The target is 2-phospho-L-lactate guanylyltransferase from Actinomycetes.

Target sequence: MQGTVYTFETDSREGVVLLDDGSPVPFDAAAFDAGGMRFLRPGQRVRMTLDPAGGRVVLVTLHTLPDPLR

Starting antibody Fv, with heavy (HC) and light (LC) chains each numbered sequentially: VH: QVQLQQSGPRLVRPSQTLSLTCAISGDSISSSKVYWSWIRQSPSRGLEWLGRTFYHGRWDDDYAVSVKSRITVNPDTSRNQFTLQLNSVTPEDTALYYCARENFRTPELLRGLPYWGQGTLVTVSS VL: QSALTQPASVSGSPGQSITISCTGTSSDIGGQVFVSWYQQHPDKAPKVLLYEVSKRPSGVSSRFSGSKSGNTASLTISGLQAEDQADYHCSSYDDDANVVFGGGTKLTVL

Structure prediction before any mutation:
């Protein structure tokens, strides 16, 4: 799923992504760290992967980057 | 109240380096909530964002692809100012140059570019 | 070439309403929330008119409103006044959060 970074806190590495419909989706440091980036900027386009059980973001990375290798 | 005051030469010869300075009052250049940016304006290109520098525990920068090979934006924390350096200029770099503060990271700040310098018209000509 | 497309000029008479469009892509307008509008009078720096699509800073008249549909953002000015004659610029972020501008629109109040 795709969205735009709304907030990102450099110290905690947590933030919020807005989906294209405006729905807020929070993410934590584990989801951010899985994406392999040093930080995110408000306005930056990202994609997210949810936990198969539903509801929790497990990956946030650049819109154009492939998923990390298993 | 945040104010941005620009200075620098108005005439630069082709192949030389364009250098401009933006002095900040009413805020700290090391504020972790904002970006410090340069924008230029010309009749043929309109407004064109050139790049930014910012502090978030360390200094980083972002540059527009069109100028990335020639541009540097440097903070000067001791003087609370930042500079634009654009190398190898041509007449196509003739423009009105602005510095600006970009807001990010907090919903409480007006997102976008609420504070602009007064503008400096730079002519690149022999 | 501006990343965002605006009409080069629009005109209206005092008291009328006009709309200025700003068209981009799904990533810089369609999915983007940080769309801004700037008003620029001659020999002046741009002034923030709207941010986050439709929000007005303190001191900006409610005659200015903003919206977005699909890949097009719109600025609407109702009750045109002579002092509204200016250039209007839209702005957003690209995929990397670099700032992009529209080509600008000259508004003439007849």

None of these binders has been made or assayed; structures and outcomes alike are computed predictions.

## Mutant 1: HC D60T

The predicted effect of HC D60T is that binding gets neither stronger nor weaker. In CDR-H2, HC Asp60 forms a salt bridge with target Arg38 and rests against target Phe39, whereas the neutral threonine only grazes them. That salt bridge apparently contributes little, and the starting design remains the running best.

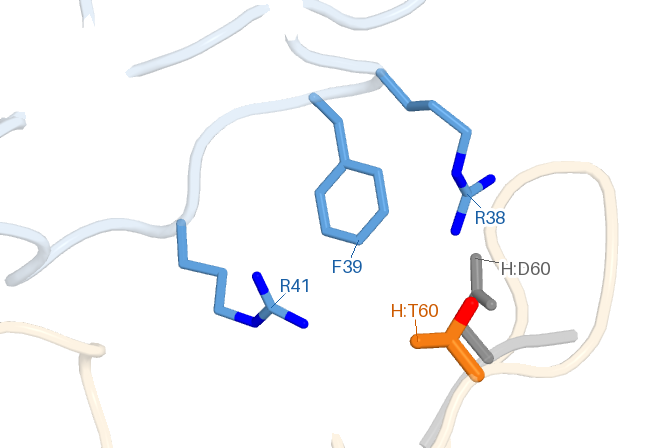
HC D60T beside target Arg38, Phe39 and Arg41, with the old side chain gray, the new one orange and target residues blue. Throughout, dashed lines are the polar contacts of just the one model drawn; the text goes by what most predictions agree on, which may be fewer bonds.

## Mutant 2: HC F104W

Predicted binding, given HC F104W, stays level. Either aromatic side chain at this CDR-H3 position lies against target Pro42. HC Arg105 and Arg111 gain contacts with that proline, while LC Tyr93 loses target Gly43. The larger ring seems to redistribute contacts without a net benefit.

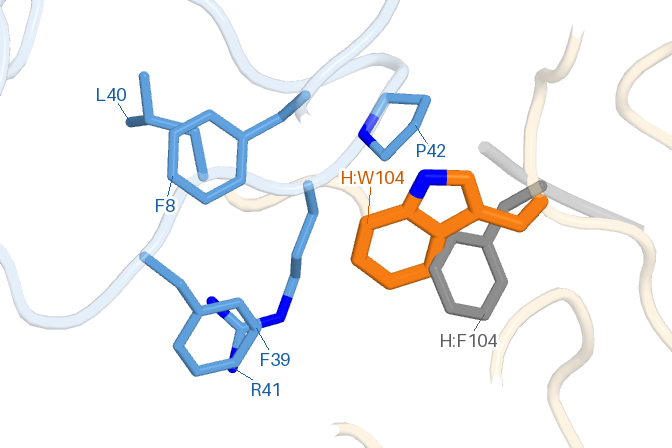
HC F104W near target Phe39, Arg41 and Pro42.

## Mutant 3: LC A97L

If LC A97L is applied, binding is expected to stay flat. In CDR-L3, leucine covers target Arg41, Gly43 and Gln44, just as alanine does. LC Glu52 gains a hydrogen bond to target Tyr6, but losses elsewhere, including the backbone hydrogen bond between LC Asp95 and target Arg45, may offset it.

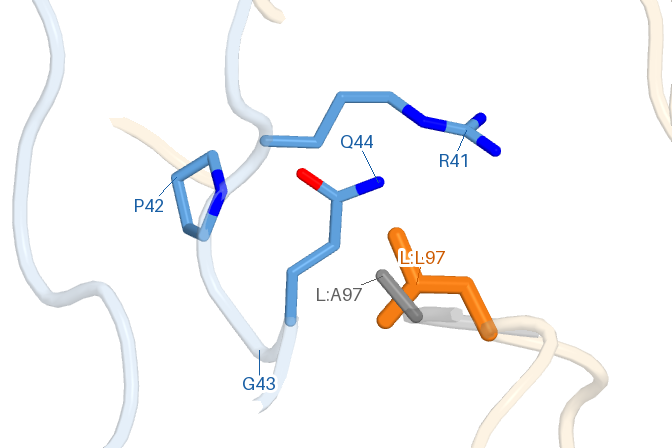
LC A97L alongside target Arg41, Pro42, Gly43 and Gln44.

## Mutant 4: HC F104R

HC F104R is predicted to make binding neither stronger nor weaker. The phenylalanine sits against target Pro42, while arginine only brushes target Thr10 and Pro42. Giving up that packing at no evident cost suggests the aromatic ring is dispensable.

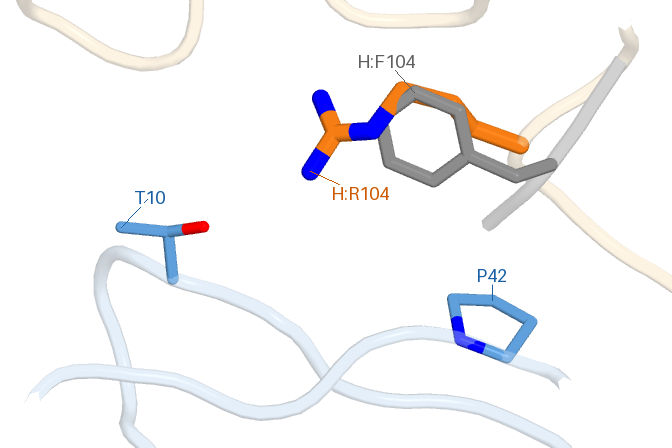
HC F104R with target Thr10 and Pro42.

## Mutant 5: HC H56V

With HC H56V, modelled binding holds level. Valine takes over the contact that this CDR-H2 histidine makes with target Phe39, and LC Glu52 again gains a hydrogen bond to target Tyr6. A small nonpolar group appears to serve that aromatic patch about as well as an imidazole.

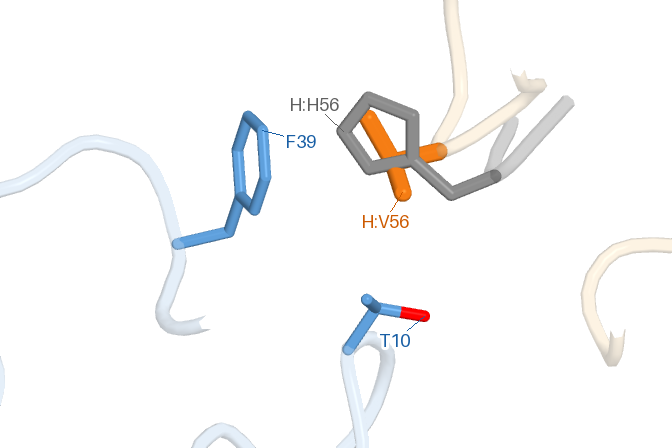
HC H56V next to target Thr10 and Phe39.

## Mutant 6: LC E52R

If LC E52R is introduced, binding is predicted to go down. LC Glu52, in CDR-L2, makes only glancing contact with target Tyr6 in the running best. The mutant cannot be placed reliably on the target, so its contacts are unknown. Losing the carboxylate or adding a long, positive side chain could each be responsible.

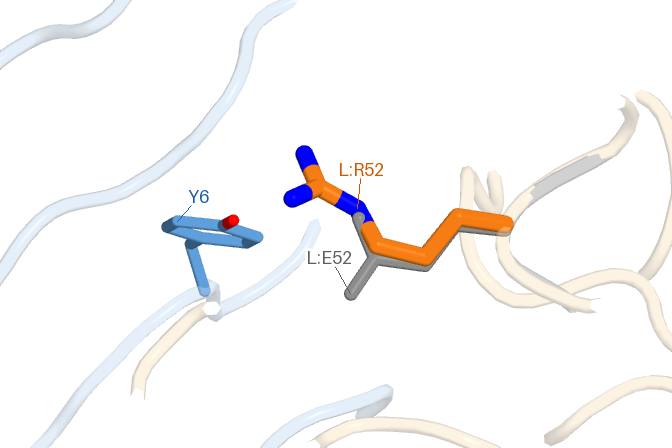
LC E52R near target Tyr6, with the mutant overlaid on the earlier design's pose.

## Mutant 7: LC E52V

The predicted effect of LC E52V is that binding gets weaker. Again, no dependable bound structure emerges. Valine is small and neutral, so charge reversal cannot explain both results at this position. Their common feature is the missing glutamate, whose ability to hydrogen bond with target Tyr6 may matter.

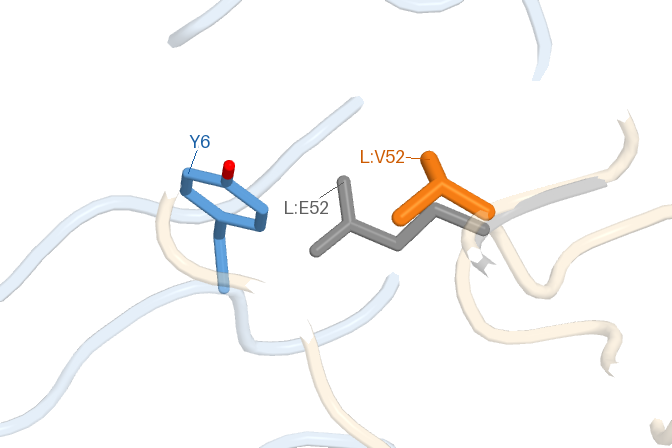
LC E52V superimposed on the earlier design's pose, beside target Tyr6.

## Mutant 8: HC F104I

Computed binding, given HC F104I, rises. Isoleucine keeps the packing against target Pro42, and LC Asp95 gains a hydrogen bond to target His63. A compact, branched side chain may fit here better than phenylalanine, tryptophan or arginine, though the contacts do not establish why. This mutant becomes the running best, and HC F104I is carried forward.

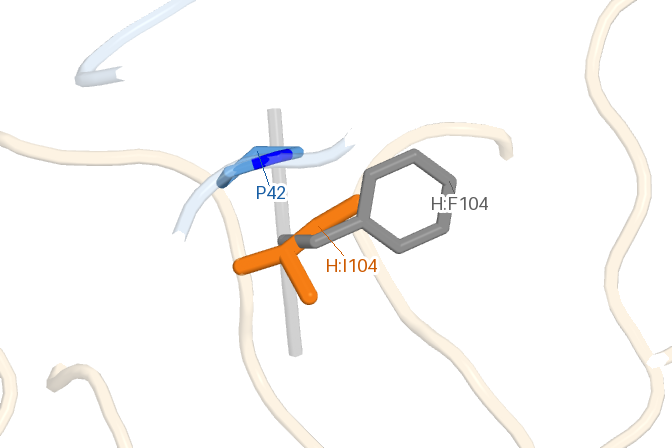
HC F104I with target Pro42.

## Mutant 9: HC N103D

If HC N103D is added, binding is expected to stay flat. Neither asparagine nor aspartate at this CDR-H3 position keeps a lasting contact with the target, so the new charge has no obvious partner there. The hydrogen bond between LC Asp95 and target His63 disappears, which argues against that bond alone explaining the benefit of HC F104I.

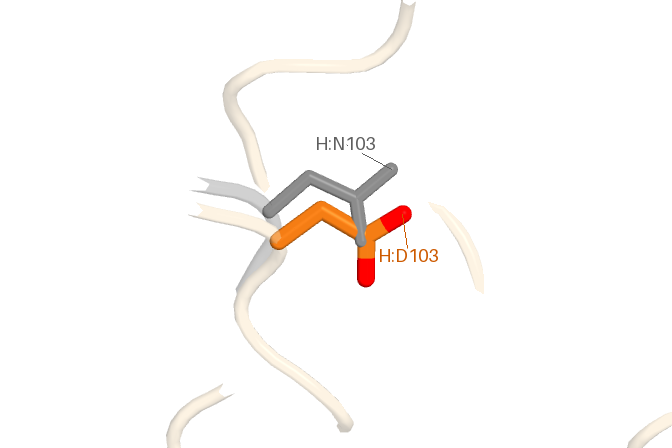
HC N103D, with no target residue near enough to draw.

## Mutant 10: HC D60T and HC R105Y

Together, HC D60T and R105Y are expected to make binding weaker. In CDR-H3, HC Arg105 forms a salt bridge with target Glu9; the tyrosine instead lies against target Thr4 and Leu18 in a shifted pose. HC positions 54, 56 and 60 all lose their packing on target Phe39, and new contacts with target Pro42 and Leu18 apparently fail to compensate. HC R105Y is the likelier cause, since HC D60T alone is neutral, but that comparison comes from a design lacking HC F104I.

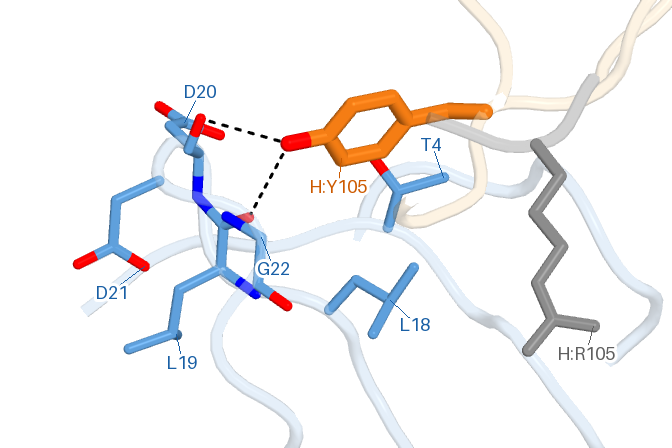
HC R105Y near target Thr4, Leu18 and Asp20, with the old binder laid onto the new pose.

## Mutant 11: LC V33I

Predicted binding drops with LC V33I. In CDR-L1, LC Val33 makes a hydrophobic contact with target Leu18. Isoleucine adds just one methylene group, which hints at a tight space, but the mutant's pose is too uncertain to confirm any crowding.

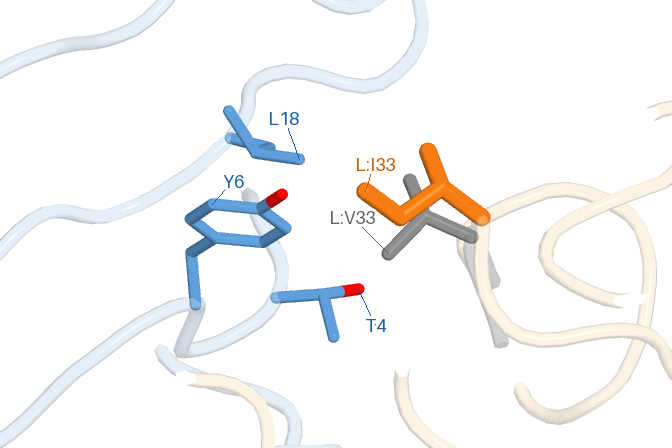
LC V33I overlaid on the earlier design's pose, with target Thr4, Tyr6 and Leu18.

## Mutant 12: LC E52I

If LC E52I is applied, binding is predicted to go down sharply. The glutamate only skims target Tyr6, and the mutant has no trustworthy pose, so contacts cannot account for the size of the loss. With arginine, valine and isoleucine all unfavorable, LC Glu52 seems to matter more than its light contact suggests.

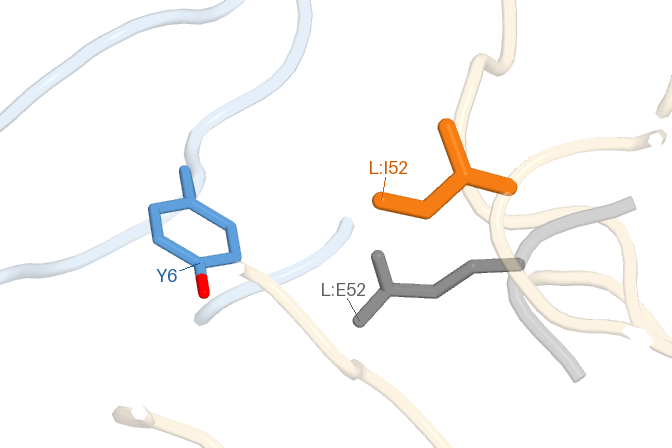
LC E52I beside target Tyr6.

## Mutant 13: HC Y35F and LC F34I

The expected effect of HC Y35F with LC F34I is that binding weakens. In the running best, LC Phe34 of CDR-L1 covers target Tyr6, Pro42 and Gly43, while HC Tyr35 of CDR-H1 scarcely reaches target Arg41 and Pro42. The mutant docks differently, with LC Ile34 against target Arg45 and HC Phe35 against target Pro42 and Gly43. Losing the LC ring could remove an anchor, but the two substitutions' effects cannot be separated.

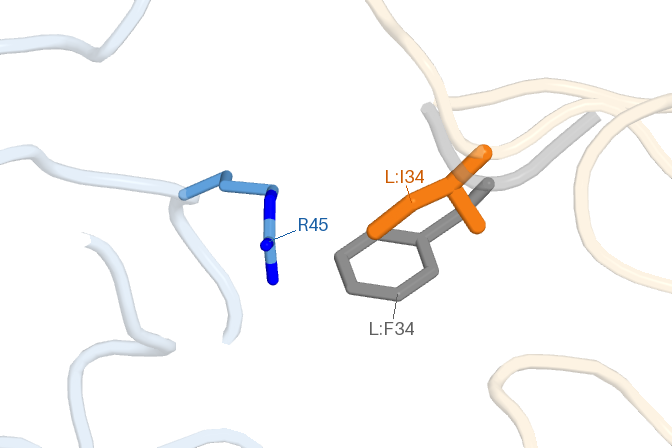
LC F34I near target Arg45, with the old binder laid onto the new pose.

## Mutant 14: HC Y35D

Modelled binding, given HC Y35D, rises greatly. Where tyrosine hardly meets the target, aspartate forms a salt bridge with target Arg41. HC Arg52 and Phe54 now pack against that arginine and HC Arg105 comes close to it, while HC Asp60 and Asp62 lose packing contacts.

Notice that target Arg41 lies among positive binder residues. A carboxylate here plausibly both pairs with it and eases the repulsion around it. This mutant becomes the running best, carrying HC Y35D and F104I.

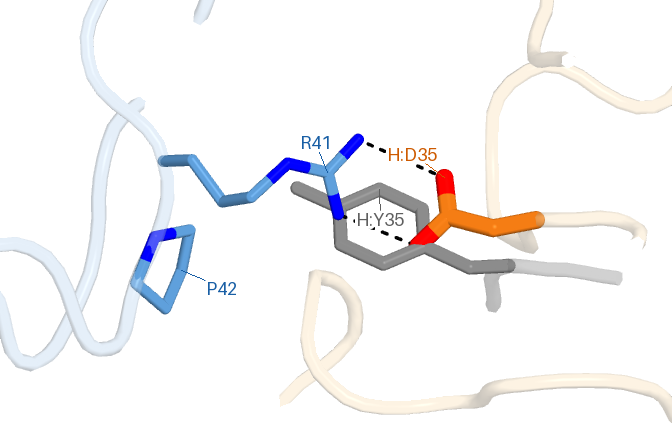
HC Y35D with target Arg41 and Pro42.

## Mutant 15: HC H56V and HC R58G

If HC H56V and R58G are both applied, binding is expected to stay flat. Valine preserves the contact with target Phe39 and adds a backbone hydrogen bond to target Arg38. Glycine, also in CDR-H2, removes a positive charge near that arginine and makes no stable contact itself. Both changes look helpful on paper, so the contacts leave this result unexplained, and neither is kept.

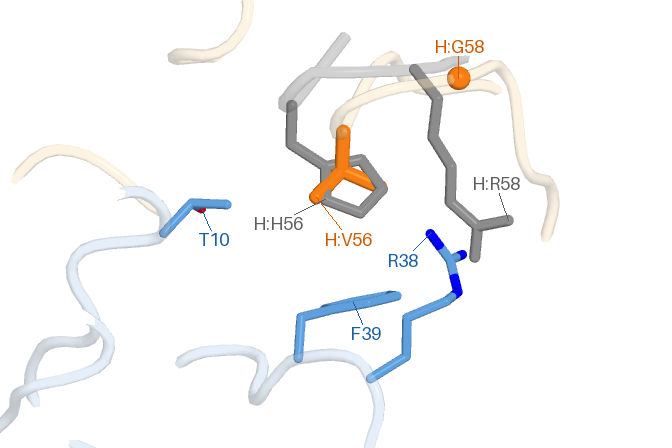
HC H56V and R58G near target Thr10, Arg38 and Phe39.

## Mutant 16: LC G31R and LC A97G

LC G31R combined with A97G is predicted to make binding stronger. In CDR-L1, the LC Gly31 backbone hydrogen bonds to target Thr4 and Arg45. Arginine keeps the first bond and lays its side chain against target Asp20 and Arg45. The added surface and the nearby acid may outweigh the repulsion between the arginines.

Meanwhile, LC Gly97 gives up alanine's packing on target Arg41, Gly43 and Gln44, and neighboring LC Asp96 gains a backbone hydrogen bond to target Gln44. HC Pro107 also meets target Thr7, and LC Glu52 settles against target Tyr6. This mutant alone cannot apportion the credit, and both substitutions enter the running best.

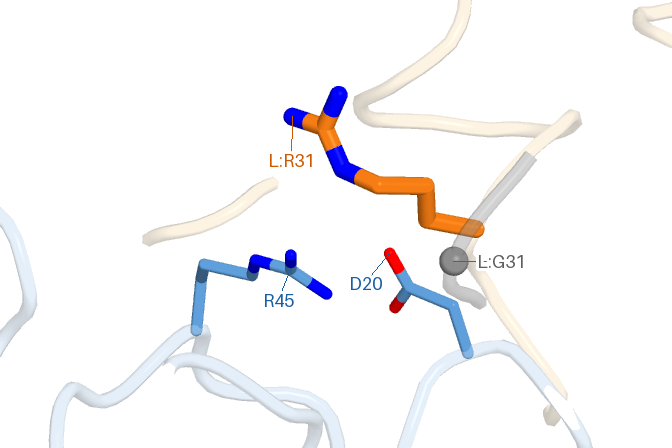
LC G31R beside target Asp20 and Arg45.

## Mutant 17: LC G97A

Predicted binding stays level with LC G97A. Restoring alanine recovers the packing on target Arg41, Gly43 and Gln44 but loses the LC Asp96 backbone hydrogen bond. Because this reversion separates the previous pair, it points to LC G31R as the main source of their gain. The running best keeps LC Gly97.

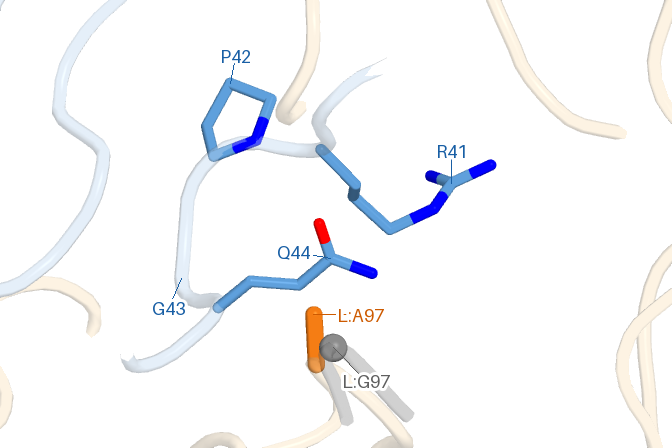
LC G97A alongside target Arg41, Pro42, Gly43 and Gln44.

## Mutant 18: HC F54L

If HC F54L is introduced, computed binding stays flat. Leucine in this CDR-H2 position rests on target Phe39 as phenylalanine does, suggesting that nonpolar surface suffices without a ring. Target Arg41 loses its salt bridge with HC Asp62 and its packing with HC Arg105 at no evident cost, perhaps because HC Asp35 still pairs with it. The substitution is not carried forward.

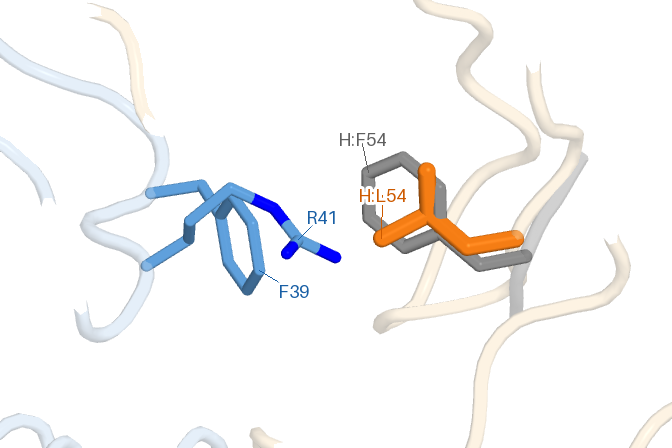
HC F54L near target Phe39 and Arg41.

## What the predictions favor

The best design overall is mutant 16, which carries HC Y35D, HC F104I, LC G31R and LC A97G. It has a confidently modelled interface and is predicted to bind far better than the starting design.

Final sequence: VH: QVQLQQSGPRLVRPSQTLSLTCAISGDSISSSKVDWSWIRQSPSRGLEWLGRTFYHGRWDDDYAVSVKSRITVNPDTSRNQFTLQLNSVTPEDTALYYCARENIRTPELLRGLPYWGQGTLVTVSS VL: QSALTQPASVSGSPGQSITISCTGTSSDIGRQVFVSWYQQHPDKAPKVLLYEVSKRPSGVSSRFSGSKSGNTASLTISGLQAEDQADYHCSSYDDDGNVVFGGGTKLTVL

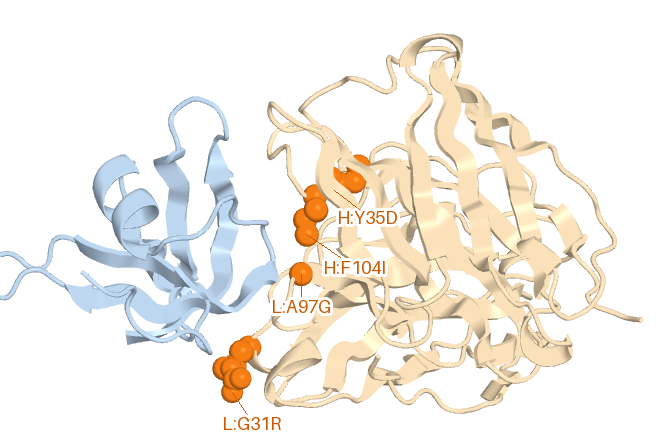
The whole final complex, with the target pale blue, the binder pale orange and side chains that differ from the start as orange spheres.

The predictions favor a binder that surrounds the target stretch from Phe39 to Arg45. The clearest preference is for aspartate at HC 35, which joins HC Asp62 in pairing with target Arg41. Isoleucine at HC 104 is the best partner tried for target Pro42. HC 54 and 56 cover target Phe39 and accept either their original rings or the aliphatic replacements tried.

On the LC, the favored residues are arginine at 31, reaching target Asp20 and Arg45, valine at 33 against target Tyr6 and Leu18, and glutamate at 52, hydrogen bonded to target Tyr6. LC Phe34 spans target Tyr6, Pro42 and Gly43. Hydrogen bonds from HC Arg111, LC Gln32 and LC Asp95 to the target backbone support this arrangement, while LC 97 tolerates glycine, alanine or leucine.

The predictions disfavor hydrophobic or positive replacements for LC Glu52, even a modest enlargement of LC Val33, and the paired substitutions that remove HC Arg105 or LC Phe34 and move the pose. They show little return from adjusting charge near target Arg38 or adding an acid where it has no target partner.